The target is a DUF86 domain-containing protein from Cyanophyceae.

Target sequence: MPSRAWPLRIQDILDAIARIQQATAGMSYEQFEDMEDLVLHGILYNFVIIGEASINVNDSIKSRYPQIPWRLMGDMRNVMTHEYFRVKQRLVWNTIENHLPAVVPMLETLLQQEMGEE

Starting minibinder: SEEEKKEIIELQEEIEELTKELEELDEEAGFYFIDKRWAVMIEGYQAGSLGKLIEMLKKLIKELEEEIEKLR

Predicted complex (target, then binder):
Amino acid sequence: MPSRAWPLRIQDILDAIARIQQATAGMSYEQFEDMEDLVLHGILYNFVIIGEASINVNDSIKSRYPQIPWRLMGDMRNVMTHEYFRVKQRLVWNTIENHLPAVVPMLETLLQQEMGEE
Amino acid sequence: SEEEKKEIIELQEEIEELTKELEELDEEAGFYFIDKRWAVMIEGYQAGSLGKLIEMLKKLIKELEEEIEKLR
């Protein structure tokens, strides 16, 4: 019964965001654009984790928090293929720099409200 | 109040439908509008108003529809 699995999915998202932020900390866009493929693939894999986890969050939870960008996180999977990534590197960077930081407090607030004491 | 709780649920449902519509339009566009979708969701969340988020989503849907029409 996966009805209680959604907190794990939220934590999967938070952990993947933290890994992306750690890997890109202090980086310029030029450094991001020029990074080694192995490092890049690690970042892309974490975006896949975010997208998969977001899709698997219980629908009843998502309907109570429709202001959280669930569909956008899911869609980032499609942006992150290696070939597609080369076309949209600026969009991936903008997501890391300007969008992911805002998601963290949204998800942390959701956990506090739905778990009651955490 | 019970009336306020029902209104909130209805607004939440409308947001859910609008975000699904945006995803479908942007998928048709190859996810070209992903940054604008991010901006709307984050600004709507920070504004703390479901009604304002709905207004912003409806405006973006119209914009995407117009841009997709130009690509035909």

All structures and outcomes here are computed predictions, with no experiment behind them.

Is I34->R, in the binder's second helix, favourable or unfavourable for binding?

Prediction: Strongly unfavourable. In the starting design, I34 rests against the target's M76 and L91; with arginine, the binder cannot be placed reliably. A long, charged side chain probably suits this greasy patch poorly. The starting design remains the template, the best design so far, on which each round builds.

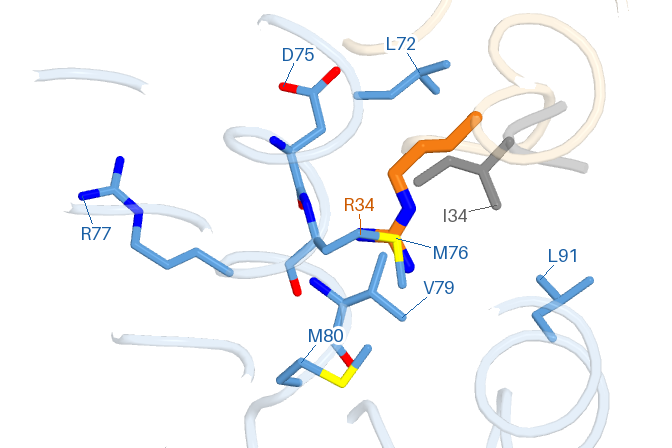
I34->R laid onto the earlier pose near target M76 and L91, with the old side chain gray, the new one orange and target residues blue. Dashes in these pictures mark polar contacts in a single prediction; some don't hold up in repeat predictions, and the text doesn't count them.

Is R37->D, also in helix 2, likely to hurt the interaction?

Prediction: Yes, it likely hurts badly. The binder's R37 touches target L72 and forms a salt bridge with target D75. Aspartate would turn that attraction into repulsion, which may explain why no convincing complex emerges.

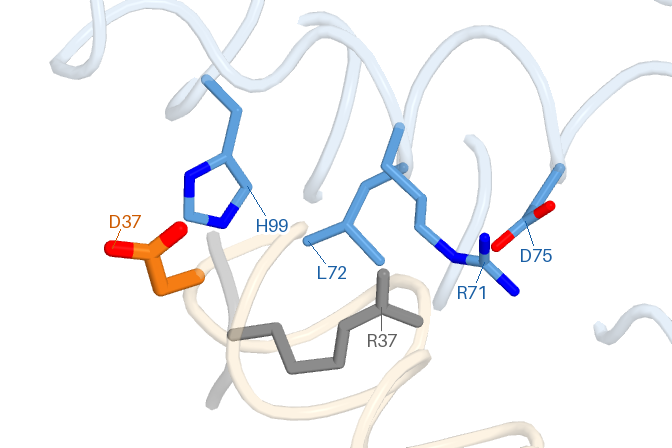
R37->D near target L72 and D75.

Is the variant with E23->Q in helix 1 and W38->V in helix 2 predicted to be the better binder?

Prediction: No, far worse, and its placement is uncertain. In the template, E23 pairs with target R71, while W38 spreads across target P69, L72, T95, H99 and V103. Losing either the charge or the broad ring could be responsible.

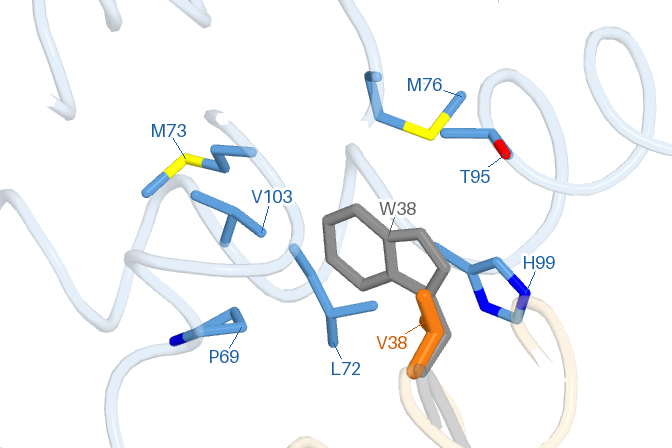
W38->V laid onto the earlier pose near target P69, L72 and H99.

Should K20->I in helix 1, with R37->P in helix 2, bind worse than the template?

Prediction: Yes, much worse, with no dependable binding position. The template's K20 leans on target R71. Proline cannot make the bridge to target D75 and tends to disrupt helices, though neither change is tested alone.

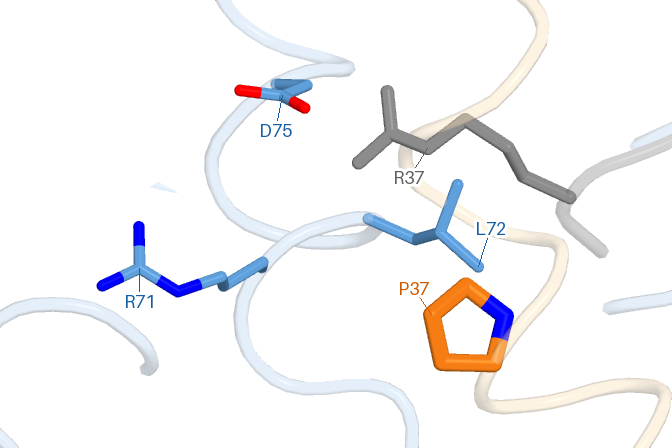
R37->P laid onto the earlier pose near target R71, L72 and D75.

Does Q12->S, in helix 1, make the binder stick better?

Prediction: Yes, modelled binding improves greatly. The binder's Q12 touches target R64 and P66 and hydrogen-bonds to the R64 backbone. Serine makes no lasting contact, but binder K5 takes over those interactions, while binder I15, E16 and K20 let go. The smaller side chain may allow helix 1 to settle more favourably. This variant becomes the template.

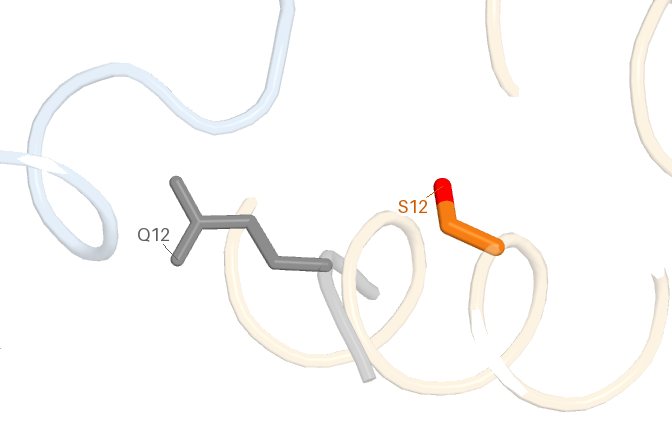
Q12->S, with the old binder laid onto the new pose and no target residue close enough to draw.

Is L53->Q, in helix 3, favourable or unfavourable?

Prediction: Unfavourable. Both side chains meet target Q67, but the binder's Y45 loses touch with target I68. Leucine may support the local packing better than polar glutamine does.

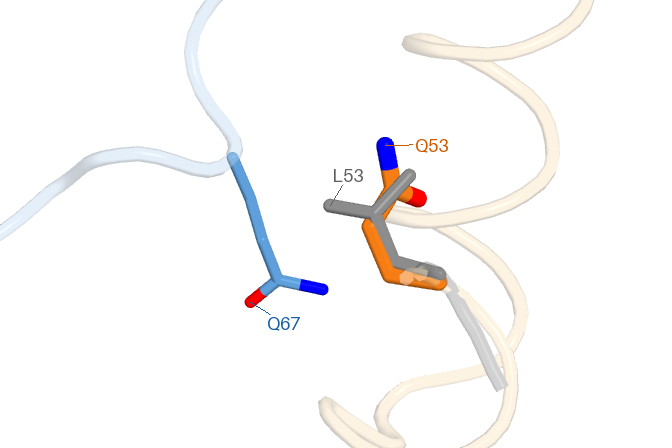
L53->Q beside target Q67.

Is I8->V, in helix 1, likely to weaken the interaction?

Prediction: No, it probably stays the same. Valine is shorter but still offers a nonpolar surface to target P66. Binder E13 and I34 gain contact with target R71 and L91, respectively, while binder D35 loses its hydrogen bond to target N94. The template keeps I8.

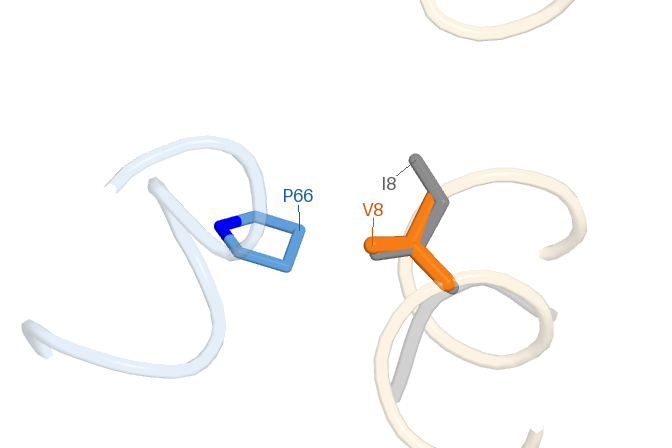
I8->V beside target P66.

Do D26->N, in a loop, and D35->L, in helix 2, make a better binder?

Prediction: No, a far worse one, with no trustworthy placement. The template's D26 has no stable partner on the target, whereas its D35 hydrogen-bonds to target N94 and H99. Leucine cannot make those bonds, so it is the likelier cause, though this round cannot separate the changes.

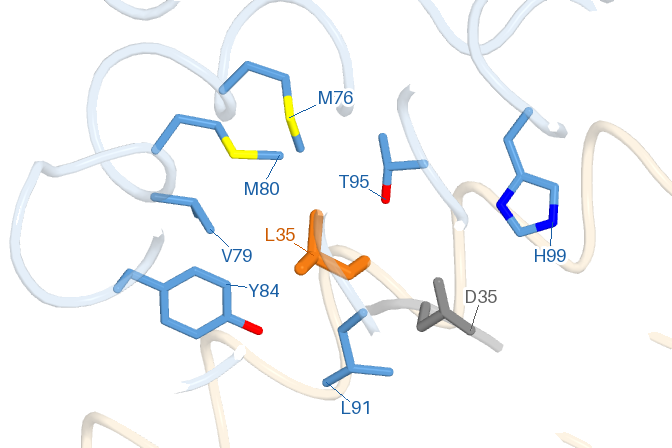
D35->L near target L91, T95 and H99.

Should W38->F, in helix 2, bind worse than the template?

Prediction: Yes, worse. Phenylalanine keeps contact with target P69, L72, M76 and H99 but misses M73 and V103. The smaller ring apparently fills this largely hydrophobic site less completely.

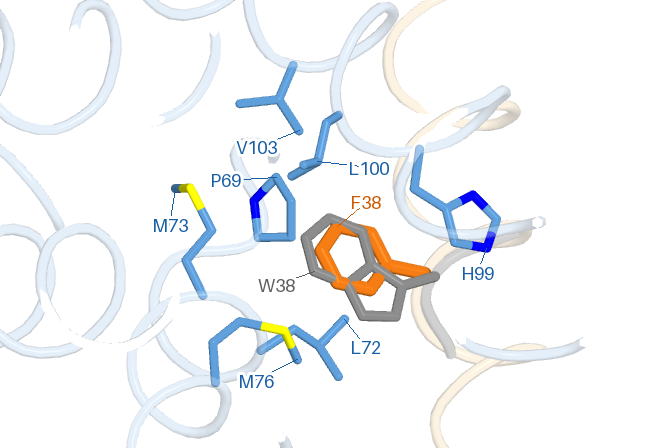
W38->F among target L72, M73, M76 and V103.

Does W38->V, with L50->S in helix 3, help the binder stick?

Prediction: No, expected binding is far worse, and no reliable complex forms. Valine removes the broad ring, and serine replaces a leucine that touches target Q67. Both rounds containing W38->V fare poorly, consistent with a need for bulk, but each includes another change.

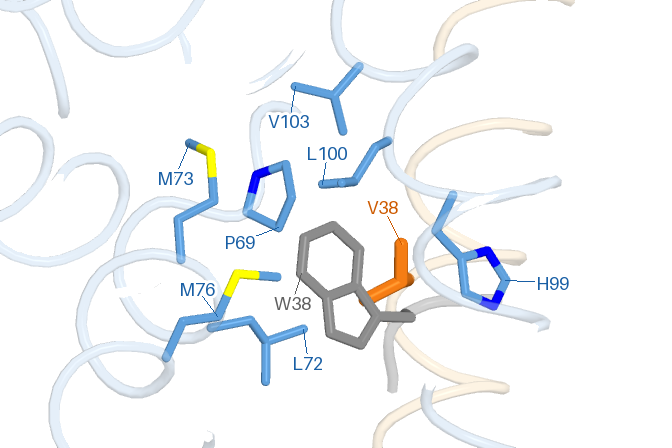
W38->V among target P69, L72, M76 and H99.

Are Y45->N in helix 2 and L53->V in helix 3 together favourable or unfavourable?

Prediction: Strongly unfavourable. The binder's Y45 lies against target Q67, I68 and M106. Asparagine gains a hydrogen bond to the Q67 backbone but loses I68, and binder V53 no longer holds target Q67. The new bond seems poor compensation for the lost packing.

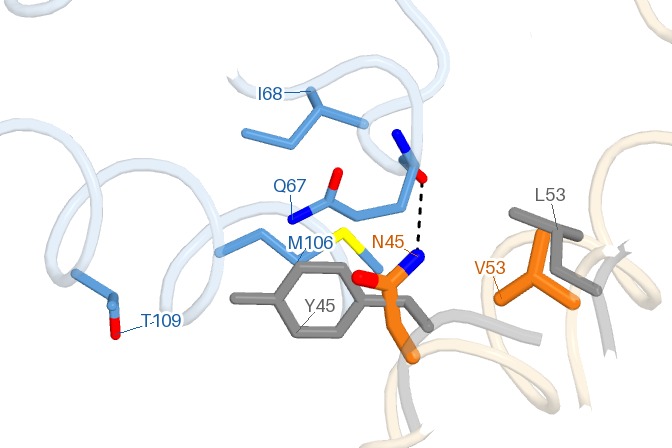
Y45->N and L53->V near target Q67, I68 and M106.

Is L53->V alone likely to hurt the interaction?

Prediction: Yes, it likely does. The shorter valine only grazes target Q67, so reach appears to matter. The loss is milder than in the previous round, suggesting that Y45->N adds harm there.

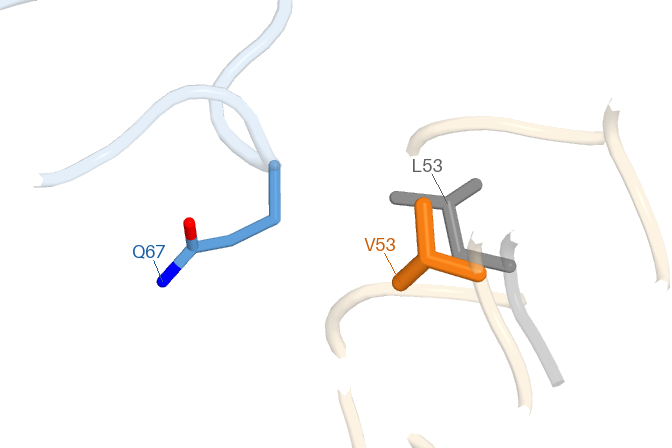
L53->V beside target Q67.

Is the variant with D35->E and M41->S, both in helix 2, the better binder?

Prediction: No, it looks comparable. Glutamate keeps the carboxylate, the hydrogen bonds to target N94 and H99, and the contact with L91. Serine retains methionine's contact with target P69 but loses Q67, and binder I42 parts from target H99. Neither change is carried forward.

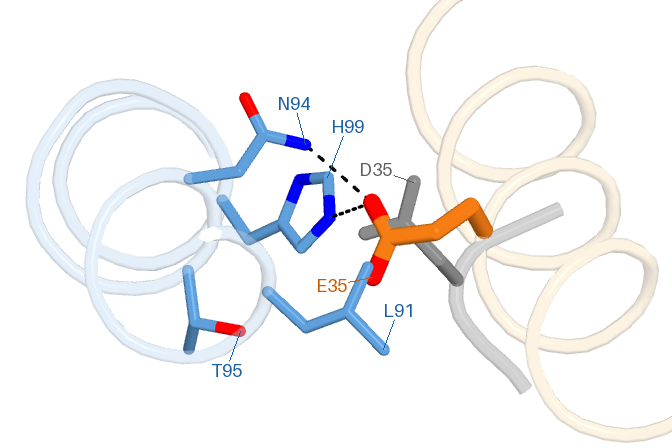
D35->E near target L91, N94 and H99.

Should W38->L, in helix 2, bind worse than the template?

Prediction: Yes, much worse. Leucine reaches target P69, L72 and H99 but loses M73, M76 and V103. The binder's first helix also trades contacts, with K5 letting go as S12, I15 and K20 engage. Hydrophobicity alone seems insufficient without a large, flat ring.

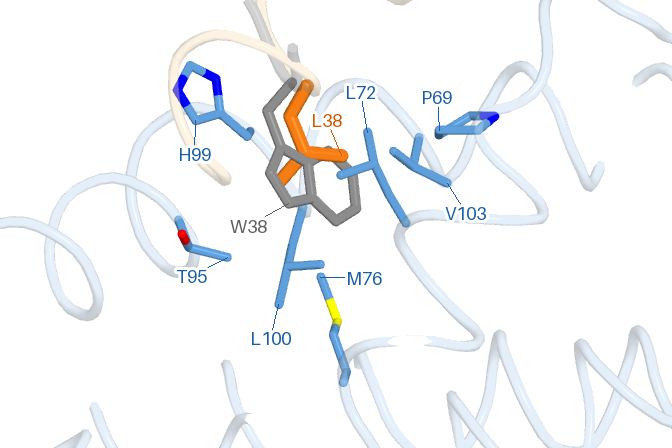
W38->L among target P69, L72, H99 and V103.

Does Y45->R, in helix 2, make the binder stick better?

Prediction: No, computed binding falls sharply. Arginine keeps target M106 but loses Q67 and I68. Like asparagine, it seems unable to replace the packing surface of the aromatic ring.

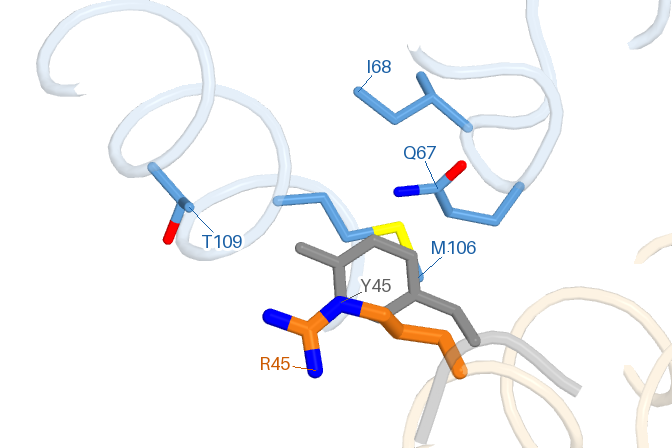
Y45->R near target Q67, I68 and M106.

Is E16->R in helix 1, with F31->A in helix 2, favourable or unfavourable?

Prediction: Favourable. The binder's E16 pairs with target R71 but sits near the like charge of target D75. Arginine reverses this, bridging to D75 and lying against R71 despite their shared charge. Alanine keeps phenylalanine's contact with target K88 but loses Y84. These trades do not reveal which change helps, and both enter the template.

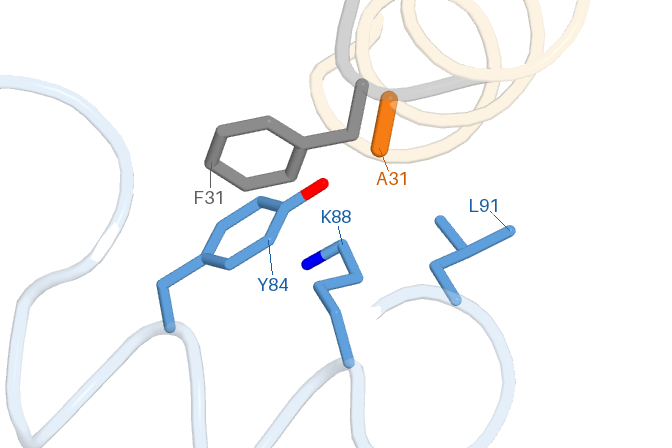
F31->A near target Y84, K88 and L91.

On this template, is L53->Q in helix 3 likely to hurt?

Prediction: Yes, it likely hurts again. Glutamine and the backbone of binder G44 gain hydrogen bonds to target Q67, and binder E23 bridges to target K88, while binder D35 loses its bond to target N94. The contacts do not readily explain the decline.

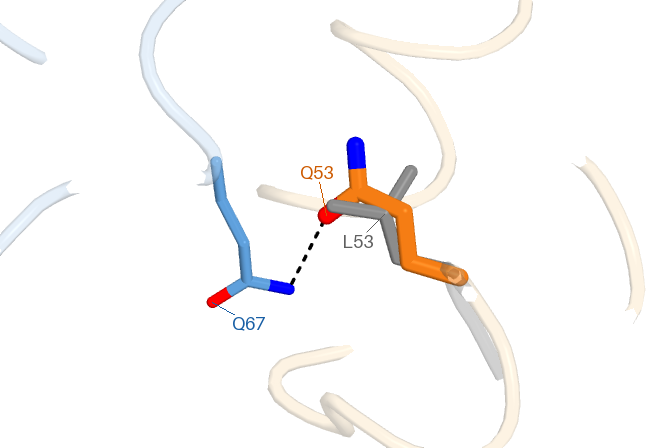
L53->Q next to target Q67.

Is S12->Q, restoring the original helix 1 residue, predicted to give a better binder?

Prediction: No, a comparable one. Glutamine now hydrogen-bonds to the backbone of target P66, where serine has no lasting contact. The earlier advantage of serine therefore seems to depend on the surrounding sequence. The template keeps S12.

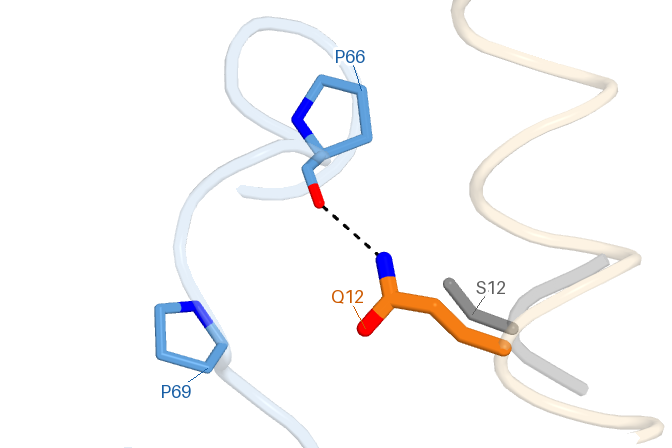
S12->Q near target P66 and P69.

The best design carries Q12->S, E16->R and F31->A. It has a confidently modelled interface and is predicted to bind far better than the start.

Final sequence: SEEEKKEIIELSEEIRELTKELEELDEEAGAYFIDKRWAVMIEGYQAGSLGKLIEMLKKLIKELEEEIEKLR

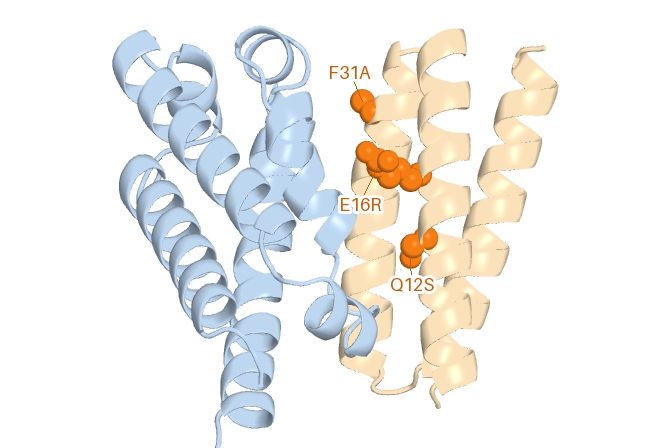
The final complex, with the target pale blue, the binder pale orange and the changed side chains as orange spheres.

What, then, does this target want? The predictions favour large aromatics on the binder's second helix: W38 against the target patch around L72, M73, M76 and V103, and Y45 against target Q67, I68 and M106. They also favour a carboxylate at binder position 35 for target N94 and H99, arginine at 37 beside target L72, and leucine at 53 against target Q67.

Helix 1 appears more adaptable. In the best design, its K5 and I8 meet the target's R64 and P66 region, while its E13 and R16 complement target R71 and D75, although R16 is only tested together with A31.

The predictions argue against shrinking binder W38 or L53, placing arginine at binder position 34 or 45, and putting aspartate, or probably proline, at 37. Around target Q67, they favour keeping the packing over trading it for extra hydrogen bonds.